# Fitting a helical minibinder to bacterial cytidine deaminase

A binder gains from burying nonpolar surface, but pays whenever it strips water from a polar group without supplying a new partner. This site on bacterial cytidine deaminase presents both kinds of chemistry, with charged, polar and nonpolar side chains interspersed along a helical surface and neighbouring strands. A 64-residue minibinder with two helices has to accommodate them all.

Target sequence: MIYRETGRESRQRDLEEVHSVDAKQQAAQHQGETDRALIRAADQARRFAYVPYSGFRVGAALLDEKGCLFSGCNVENASYGATCCAERTAVFKAISEGAGKIRRMAVVCDQDKPCMPCGICRQVLAEFATEDFLLLAAAADGSYRAYTIEGLLPDAFSL

Starting binder sequence: GAPPKGTPEYYRYEIYYLTRLIRLELELIAVYEEIKKRGSATPEERERYQYLRREIAEAERALQ

Computed backbone of the complex, before any changes:
């Protein structure tokens, strides 16, 4: 009896992974991996937050339409008008460095629930977002919810 | 090697590999979208898939 541990099962799974049905599922899985990497980048940026007044750290990371990554953290000021949120820090850095429109952004903070941008930051995001933009609002446990610009800044009378 | 964690050097190292990982994943998504449209993979796409899988694993290892 000729028995060998075979590569048939491994090769068969590789072929099935590129089959059209598996391709749809694999694309969704890899988009999820992209989103988790973006959240990790936002979390790393959060560690540099300057928050002597609130102690509340926020990090943001965005992906522009060219695939470039930019991140930022909140930077507080004794004059609240001079405080810059993580989302704006990341966007202004990206724009000042020649970024394209923003395809995706992750926001991370130490809340138990999704970390949502404020109204001013939502309007800033709306200015630069692509049509298919998503905000990934992460909770401290790594879970997240995805929001469109319309979901973040709903037009109550549908302009 | 990787710089010590918690340093500004590690932050730059981590951002580099996260950027690379994201771009590799987006390329892989694009391959799957073409396969989905056609209904099957070409030999070139299978070769590209294997390359991208290896590069993704390497970037993930760098981020551990």

All structures and binding effects here are computed and would need experiments to confirm them. Each trial mutates the parent, meaning the best binder so far, and is compared with it.

## Trial 1: I22R

Binder I22, on helix 1, sits against target T34, A37, L38 and L63. Compared with the parent, the I22R variant is predicted to bind worse, so isoleucine stays.

The variant cannot be placed reliably, leaving its contacts unknown. A long, charged arginine is probably a poor match for this largely nonpolar patch.

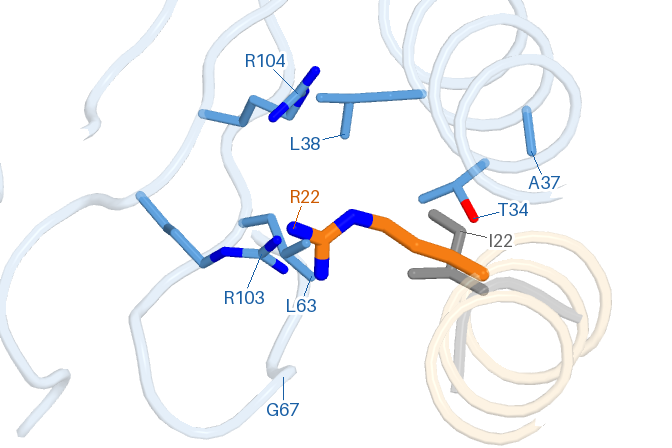
I22R overlaid on the parent's pose, with the old side chain gray, the new one orange, and target residues including T34, A37, L38 and L63 blue. Only one of the repeated predictions is pictured each time, with dashes for its possible hydrogen bonds; the discussion ignores those that don't recur across predictions.

## Trial 2: Y11S

Early in helix 1, binder Y11 touches target Q44 and F48 and hydrogen-bonds to target S71. The Y11S variant is expected to keep roughly the parent's affinity and is not carried forward.

Serine retains only the F48 contact, and the binder shifts on the target. Either the tyrosine's other interactions contribute little, or the shift makes up for them.

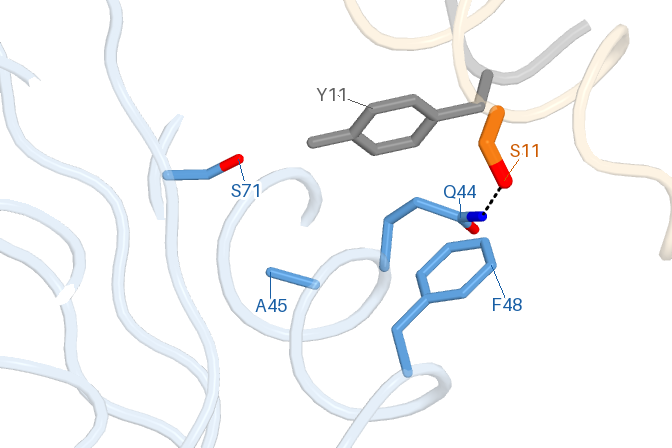
Y11S with target Q44, A45, F48 and S71.

## Trial 3: K36E

Binder K36, at the far end of helix 1, lies against target K24. The predicted consequence of K36E for complex formation is a large gain, and this variant becomes the parent.

Glutamate touches target A23 and K24, while binder Y11 picks up target A45. The likely reason is electrostatic: two neighbouring positive charges become an opposite pair. No salt bridge appears, but charges can attract without one.

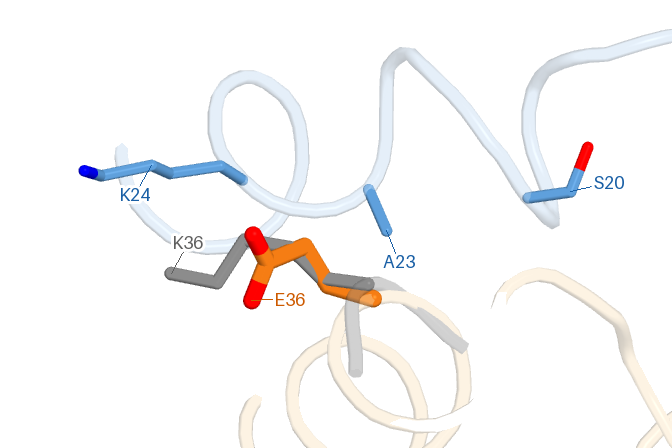
K36E with target S20, A23 and K24.

## Trial 4: R53K

Binder R53, on helix 2, makes no lasting contact with the target. All told, the R53K variant is predicted to bind much as the parent does, and the parent stands.

Lysine is equally unengaged. Keeping the charge at a position outside the interface presumably changes little.

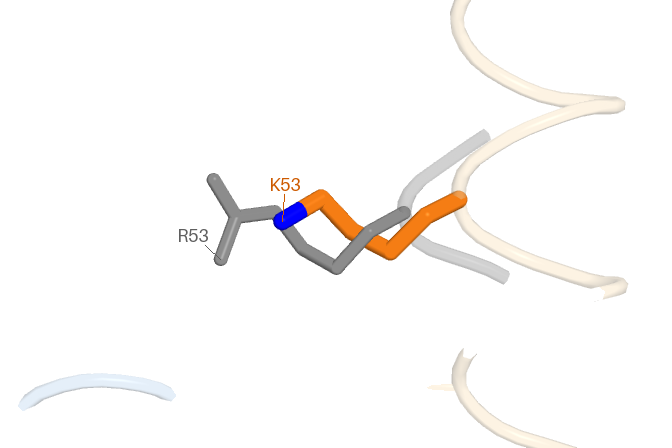
R53K, with no target residue near enough to draw.

## Trial 5: E25Y

Binder E25, on helix 1, hydrogen-bonds to target H30 and rests against both H30 and the negatively charged target E33. As I read the prediction, E25Y is a loss for binding, so it is dropped.

Tyrosine still touches both residues but loses the hydrogen bond. Binder E60 also ceases to sit near target E33. Relief from like charges apparently fails to repay the missing bond or the cost of fitting a bulky ring.

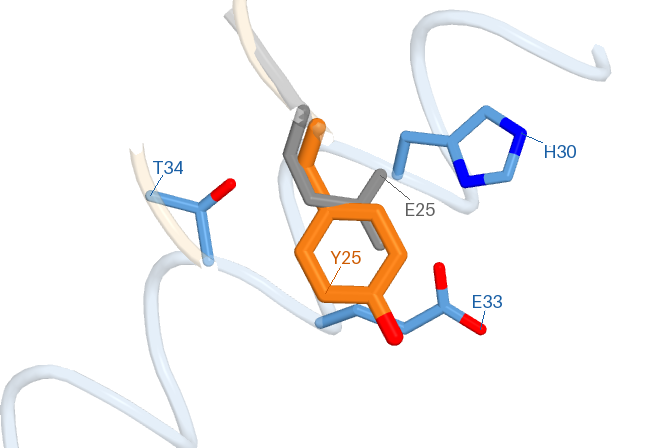
E25Y with target H30, E33 and T34.

## Trial 6: I22M and I35S

Binder I22 occupies the patch formed by target T34, A37, L38 and L63, while binder I35, farther along helix 1, touches target H19 and A23. The takeaway for I22M with I35S is that predicted binding deteriorates sharply. Neither mutation is kept.

No dependable bound arrangement emerges. Flexible methionine may fit less snugly than branched isoleucine, and serine gives up nonpolar surface, but the two effects cannot be separated here.

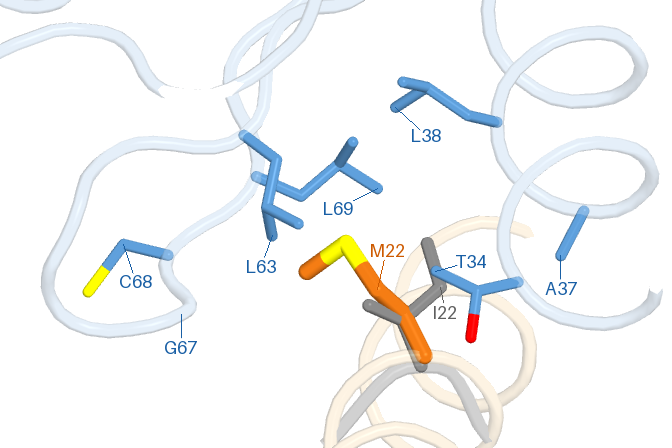
I22M overlaid on the parent's pose, with target residues including T34, A37, L38 and L63.

## Trial 7: E14W

Binder E14, on helix 1, forms a salt bridge with target R40 and touches target Q44. Set against the parent, the E14W variant has far worse computed binding and is discarded.

Tryptophan lies against target R40, A41 and Q44, without the salt bridge. Binder Y11 loses target A45 and its hydrogen bond to target S71, and binder I15 loses target A41. The large indole may crowd this end of the helix out of position.

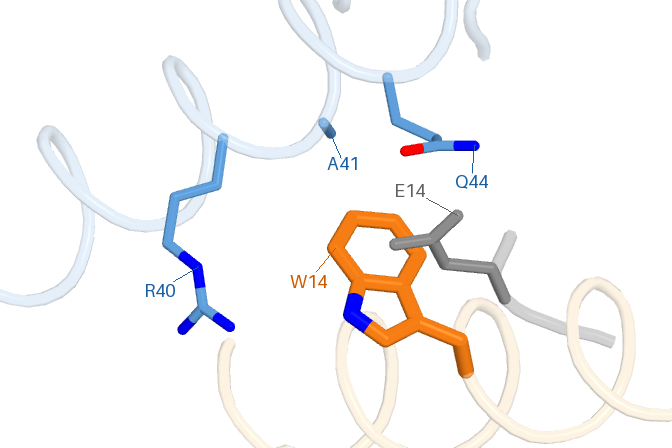
E14W with target R40, A41 and Q44.

## Trial 8: E25H

Binder E25 still hydrogen-bonds to target H30 while sitting beside the like charge of target E33. The E25H variant is expected to gain affinity. It becomes the parent, carrying K36E as well.

Histidine keeps the hydrogen bond and touches target H30, E33 and T34. Binder L26 also reaches T34, and binder R23 settles against target G67. Unlike tyrosine, histidine removes the negative charge while preserving the bond, which together with the added packing plausibly explains the gain.

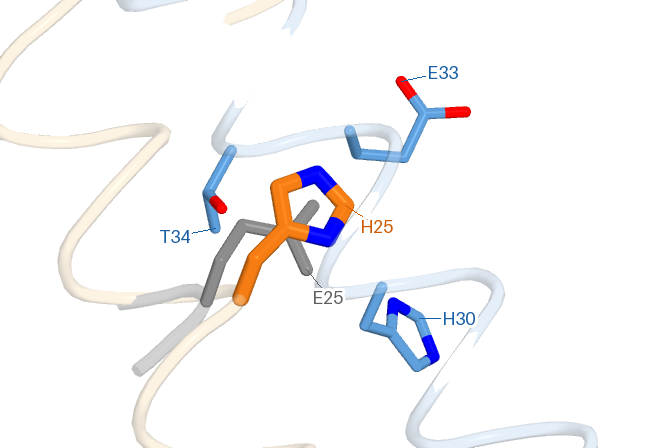
E25H with target H30, E33 and T34.

## Trial 9: E14Y

Tyrosine now replaces binder E14, the residue that pairs with target R40 and touches target Q44. For complex formation, E14Y makes essentially no predicted difference, and glutamate remains.

Tyrosine hydrogen-bonds to R40 and retains Q44. Binder E60 gains a salt bridge to target R40, while binder L63 loses its backbone hydrogen bond to that arginine and binder R23 loses its packing against target G67. These exchanges may roughly cancel.

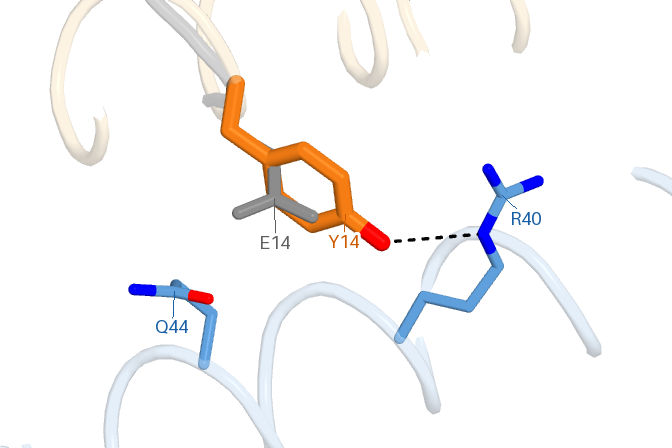
E14Y with target R40 and Q44.

## Trial 10: E45Y

Binder E45 lies on helix 2 with no consistent partner on the target. Overall, the E45Y variant is modelled as binding about as strongly as the parent and is not adopted.

Tyrosine finds no partner either. An aromatic ring presumably offers little where it has nothing to lie against.

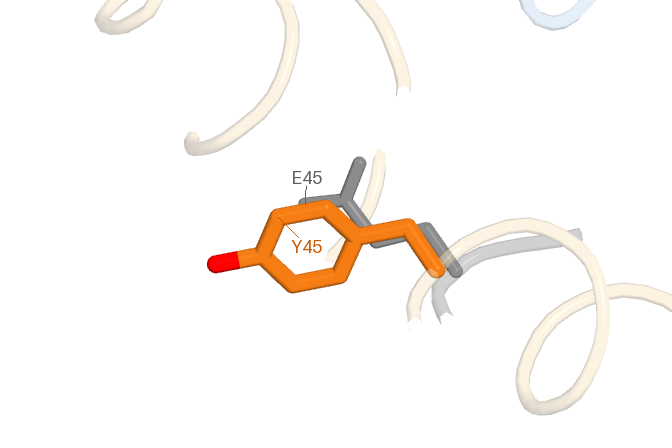
E45Y, with no target residue near enough to draw.

## Trial 11: I22E

Glutamate takes the place of binder I22 among target T34, A37, L38 and L63. The way I see it, I22E is a large predicted loss for binding, and the parent is unchanged.

The variant has no trustworthy placement. Burying a carboxylate here would mean shedding water with little compensation. Since arginine is also disfavored, the patch seems to need nonpolar character and to resist either charge.

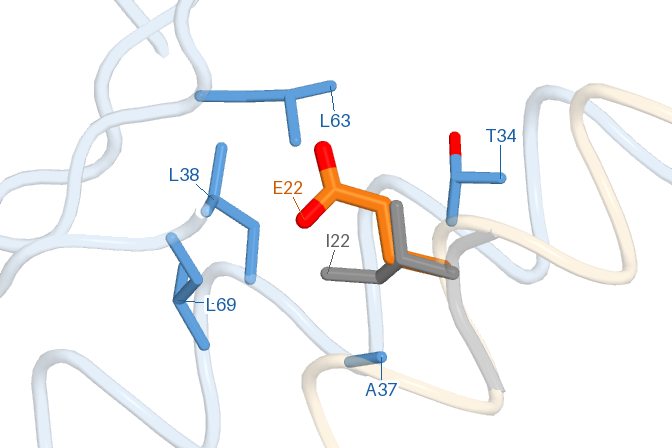
I22E overlaid on the parent's pose, with target T34, A37, L38, L63 and L69.

## Trial 12: E14L

Leucine replaces binder E14, which has its salt bridge to target R40 and contact with target Q44. The takeaway for E14L is that predicted binding holds steady, so the parent stays.

Leucine keeps only Q44, and binder R23 no longer rests against target G67. The salt bridge thus appears dispensable, perhaps because water competes for both charges. That makes bulk or shape a likelier explanation than lost charge for the tryptophan result.

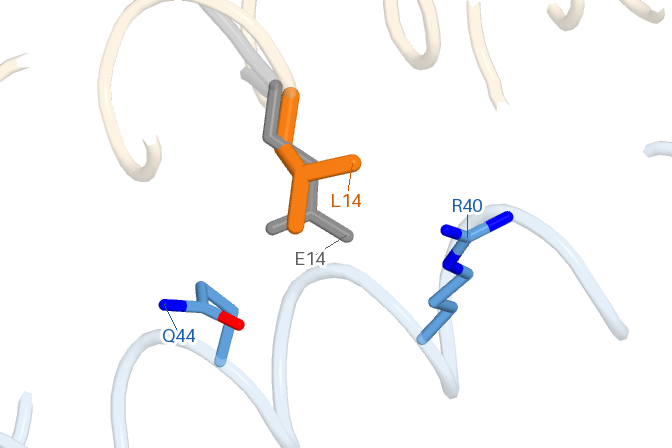
E14L with target R40 and Q44.

## Trial 13: Y49E and R53K

On helix 2, binder Y49 only grazes target R13, and binder R53 only grazes target H30. Weighed against the parent, the double variant is predicted to bind better. Both mutations join K36E and E25H in the new parent.

Neither new residue holds a contact with the target. The binder shifts, bringing its Y32 against target A27 and its S40 against target E16, while its H25 and L26 leave target T34. R53K alone is neutral in an earlier parent, which hints at Y49E or the combination, but Y49E is not tested alone. The contacts offer no clear explanation.

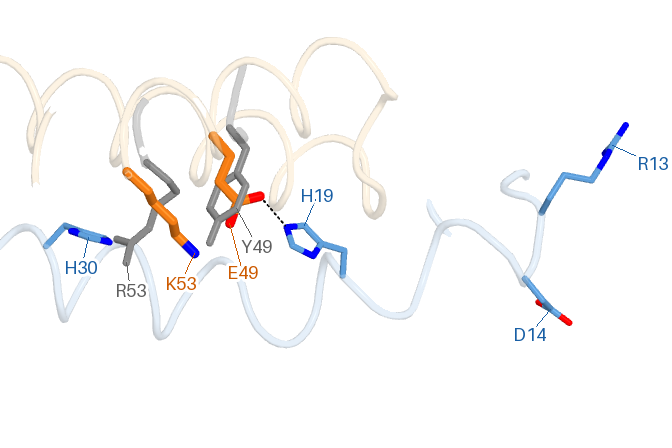
Y49E and R53K with target R13, D14, H19 and H30.

## Trial 14: H25E

Binder H25 hydrogen-bonds to target H30 and touches target H30 and E33. The H25E variant, which restores the starting residue, is expected to retain about the parent's affinity. Histidine stays.

Glutamate keeps those contacts and again puts a negative charge near E33. Histidine's earlier advantage may have depended on the packing against target T34, which this parent lacks. A mutation's value can change with its background.

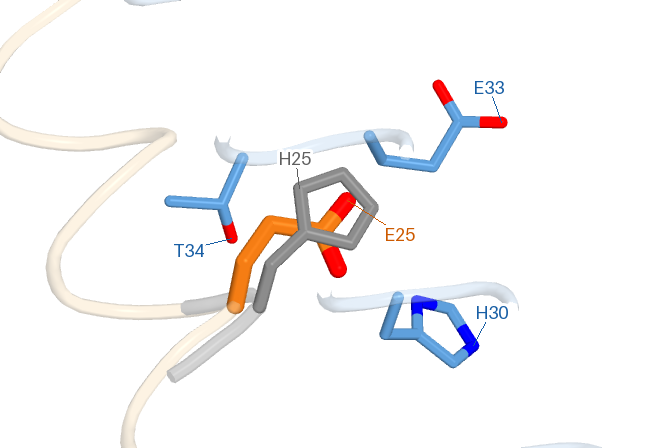
H25E with target H30, E33 and T34.

## Trial 15: I15S

Binder I15, on helix 1, contacts target A41 and L69. The computed effect of I15S on complex formation is negligible, and it is not carried forward.

Serine merely brushes target Q44. Binder T19 loses target L69, and binder I22 loses target T34. The contacts do not explain why so much lost packing is tolerated.

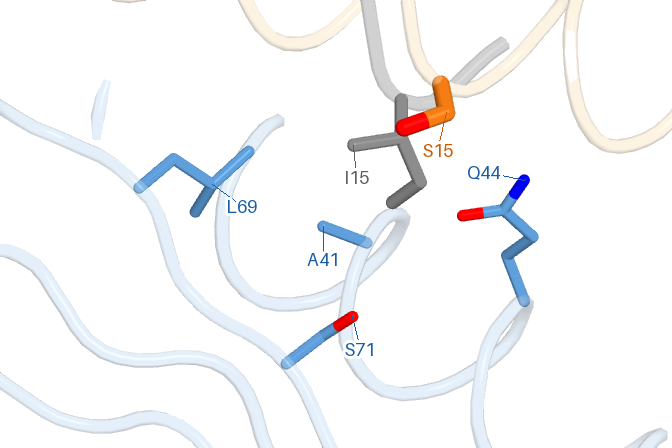
I15S with target A41, Q44, L69 and S71.

## Trial 16: S40R

Binder S40, in the loop between the helices, touches target E16. On balance, the S40R variant is predicted to bind no differently, so serine remains.

The arginine forms no persistent contact despite nearby target E16 and E17. A flexible side chain on a loop may simply stay in water.

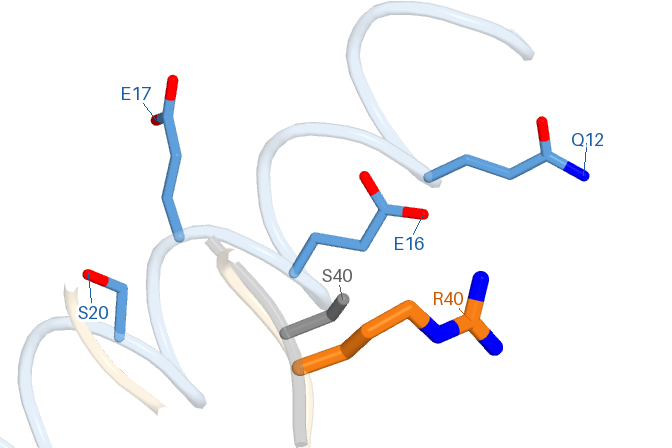
S40R with target Q12, E16, E17 and S20.

## Trial 17: Y32D

Binder Y32, on helix 1, spreads across target A23, Q26, A27 and H30. I read Y32D as a large loss for predicted binding, and the parent is retained.

Aspartate only skims A23, Q26 and H30, and binder I35 loses target A23, although binder H25 and L26 regain target T34. A short, charged side chain probably cannot cover the alanine-lined surface as the ring does.

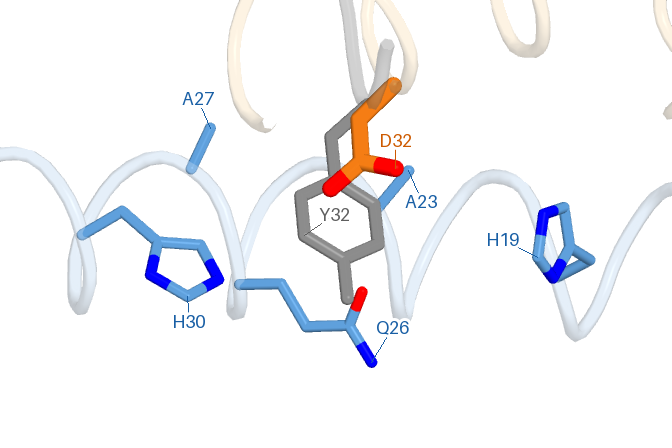
Y32D with target H19, A23, Q26, A27 and H30.

## The final design: E25H, K36E, Y49E and R53K

The best design is the variant from trial 13. It is predicted to bind far better than the start, and its interface is modelled with confidence.

Final binder sequence: GAPPKGTPEYYRYEIYYLTRLIRLHLELIAVYEEIEKRGSATPEEREREQYLKREIAEAERALQ

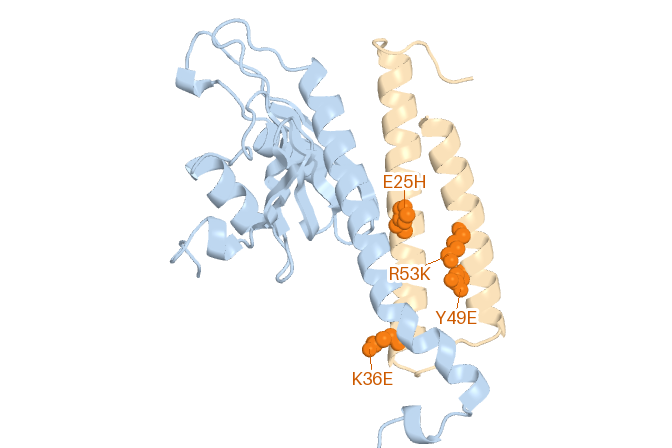
The final complex, with the target pale blue, the binder pale orange and side chains that differ from the start as orange spheres.

## What this target wants from a binder

The predictions favor an interface carried by binder helix 1, with isoleucine at position 22 against the target's nonpolar patch and tyrosine at 32 across target A23 to H30. Binder L18, L28, I29 and I35 add nonpolar packing, and binder R23 hydrogen-bonds to the backbone of target G67, though none of these is tested alone.

Around that core, the predictions favor glutamate at binder position 36, near target K24. Position 25 suits a side chain that hydrogen-bonds to target H30, with histidine matching or beating glutamate depending on the parent. Binder E49 and K53 are favored together, without a clear contact to explain it. Binder positions 11, 15, 40 and 45 tolerate the replacements tried, and 14 accepts glutamate, tyrosine or leucine.

The choices to avoid in the binder, by these predictions, are either charge at 22, aspartate at 32, tryptophan at 14, tyrosine at 25, lysine at 36, and I22M combined with I35S.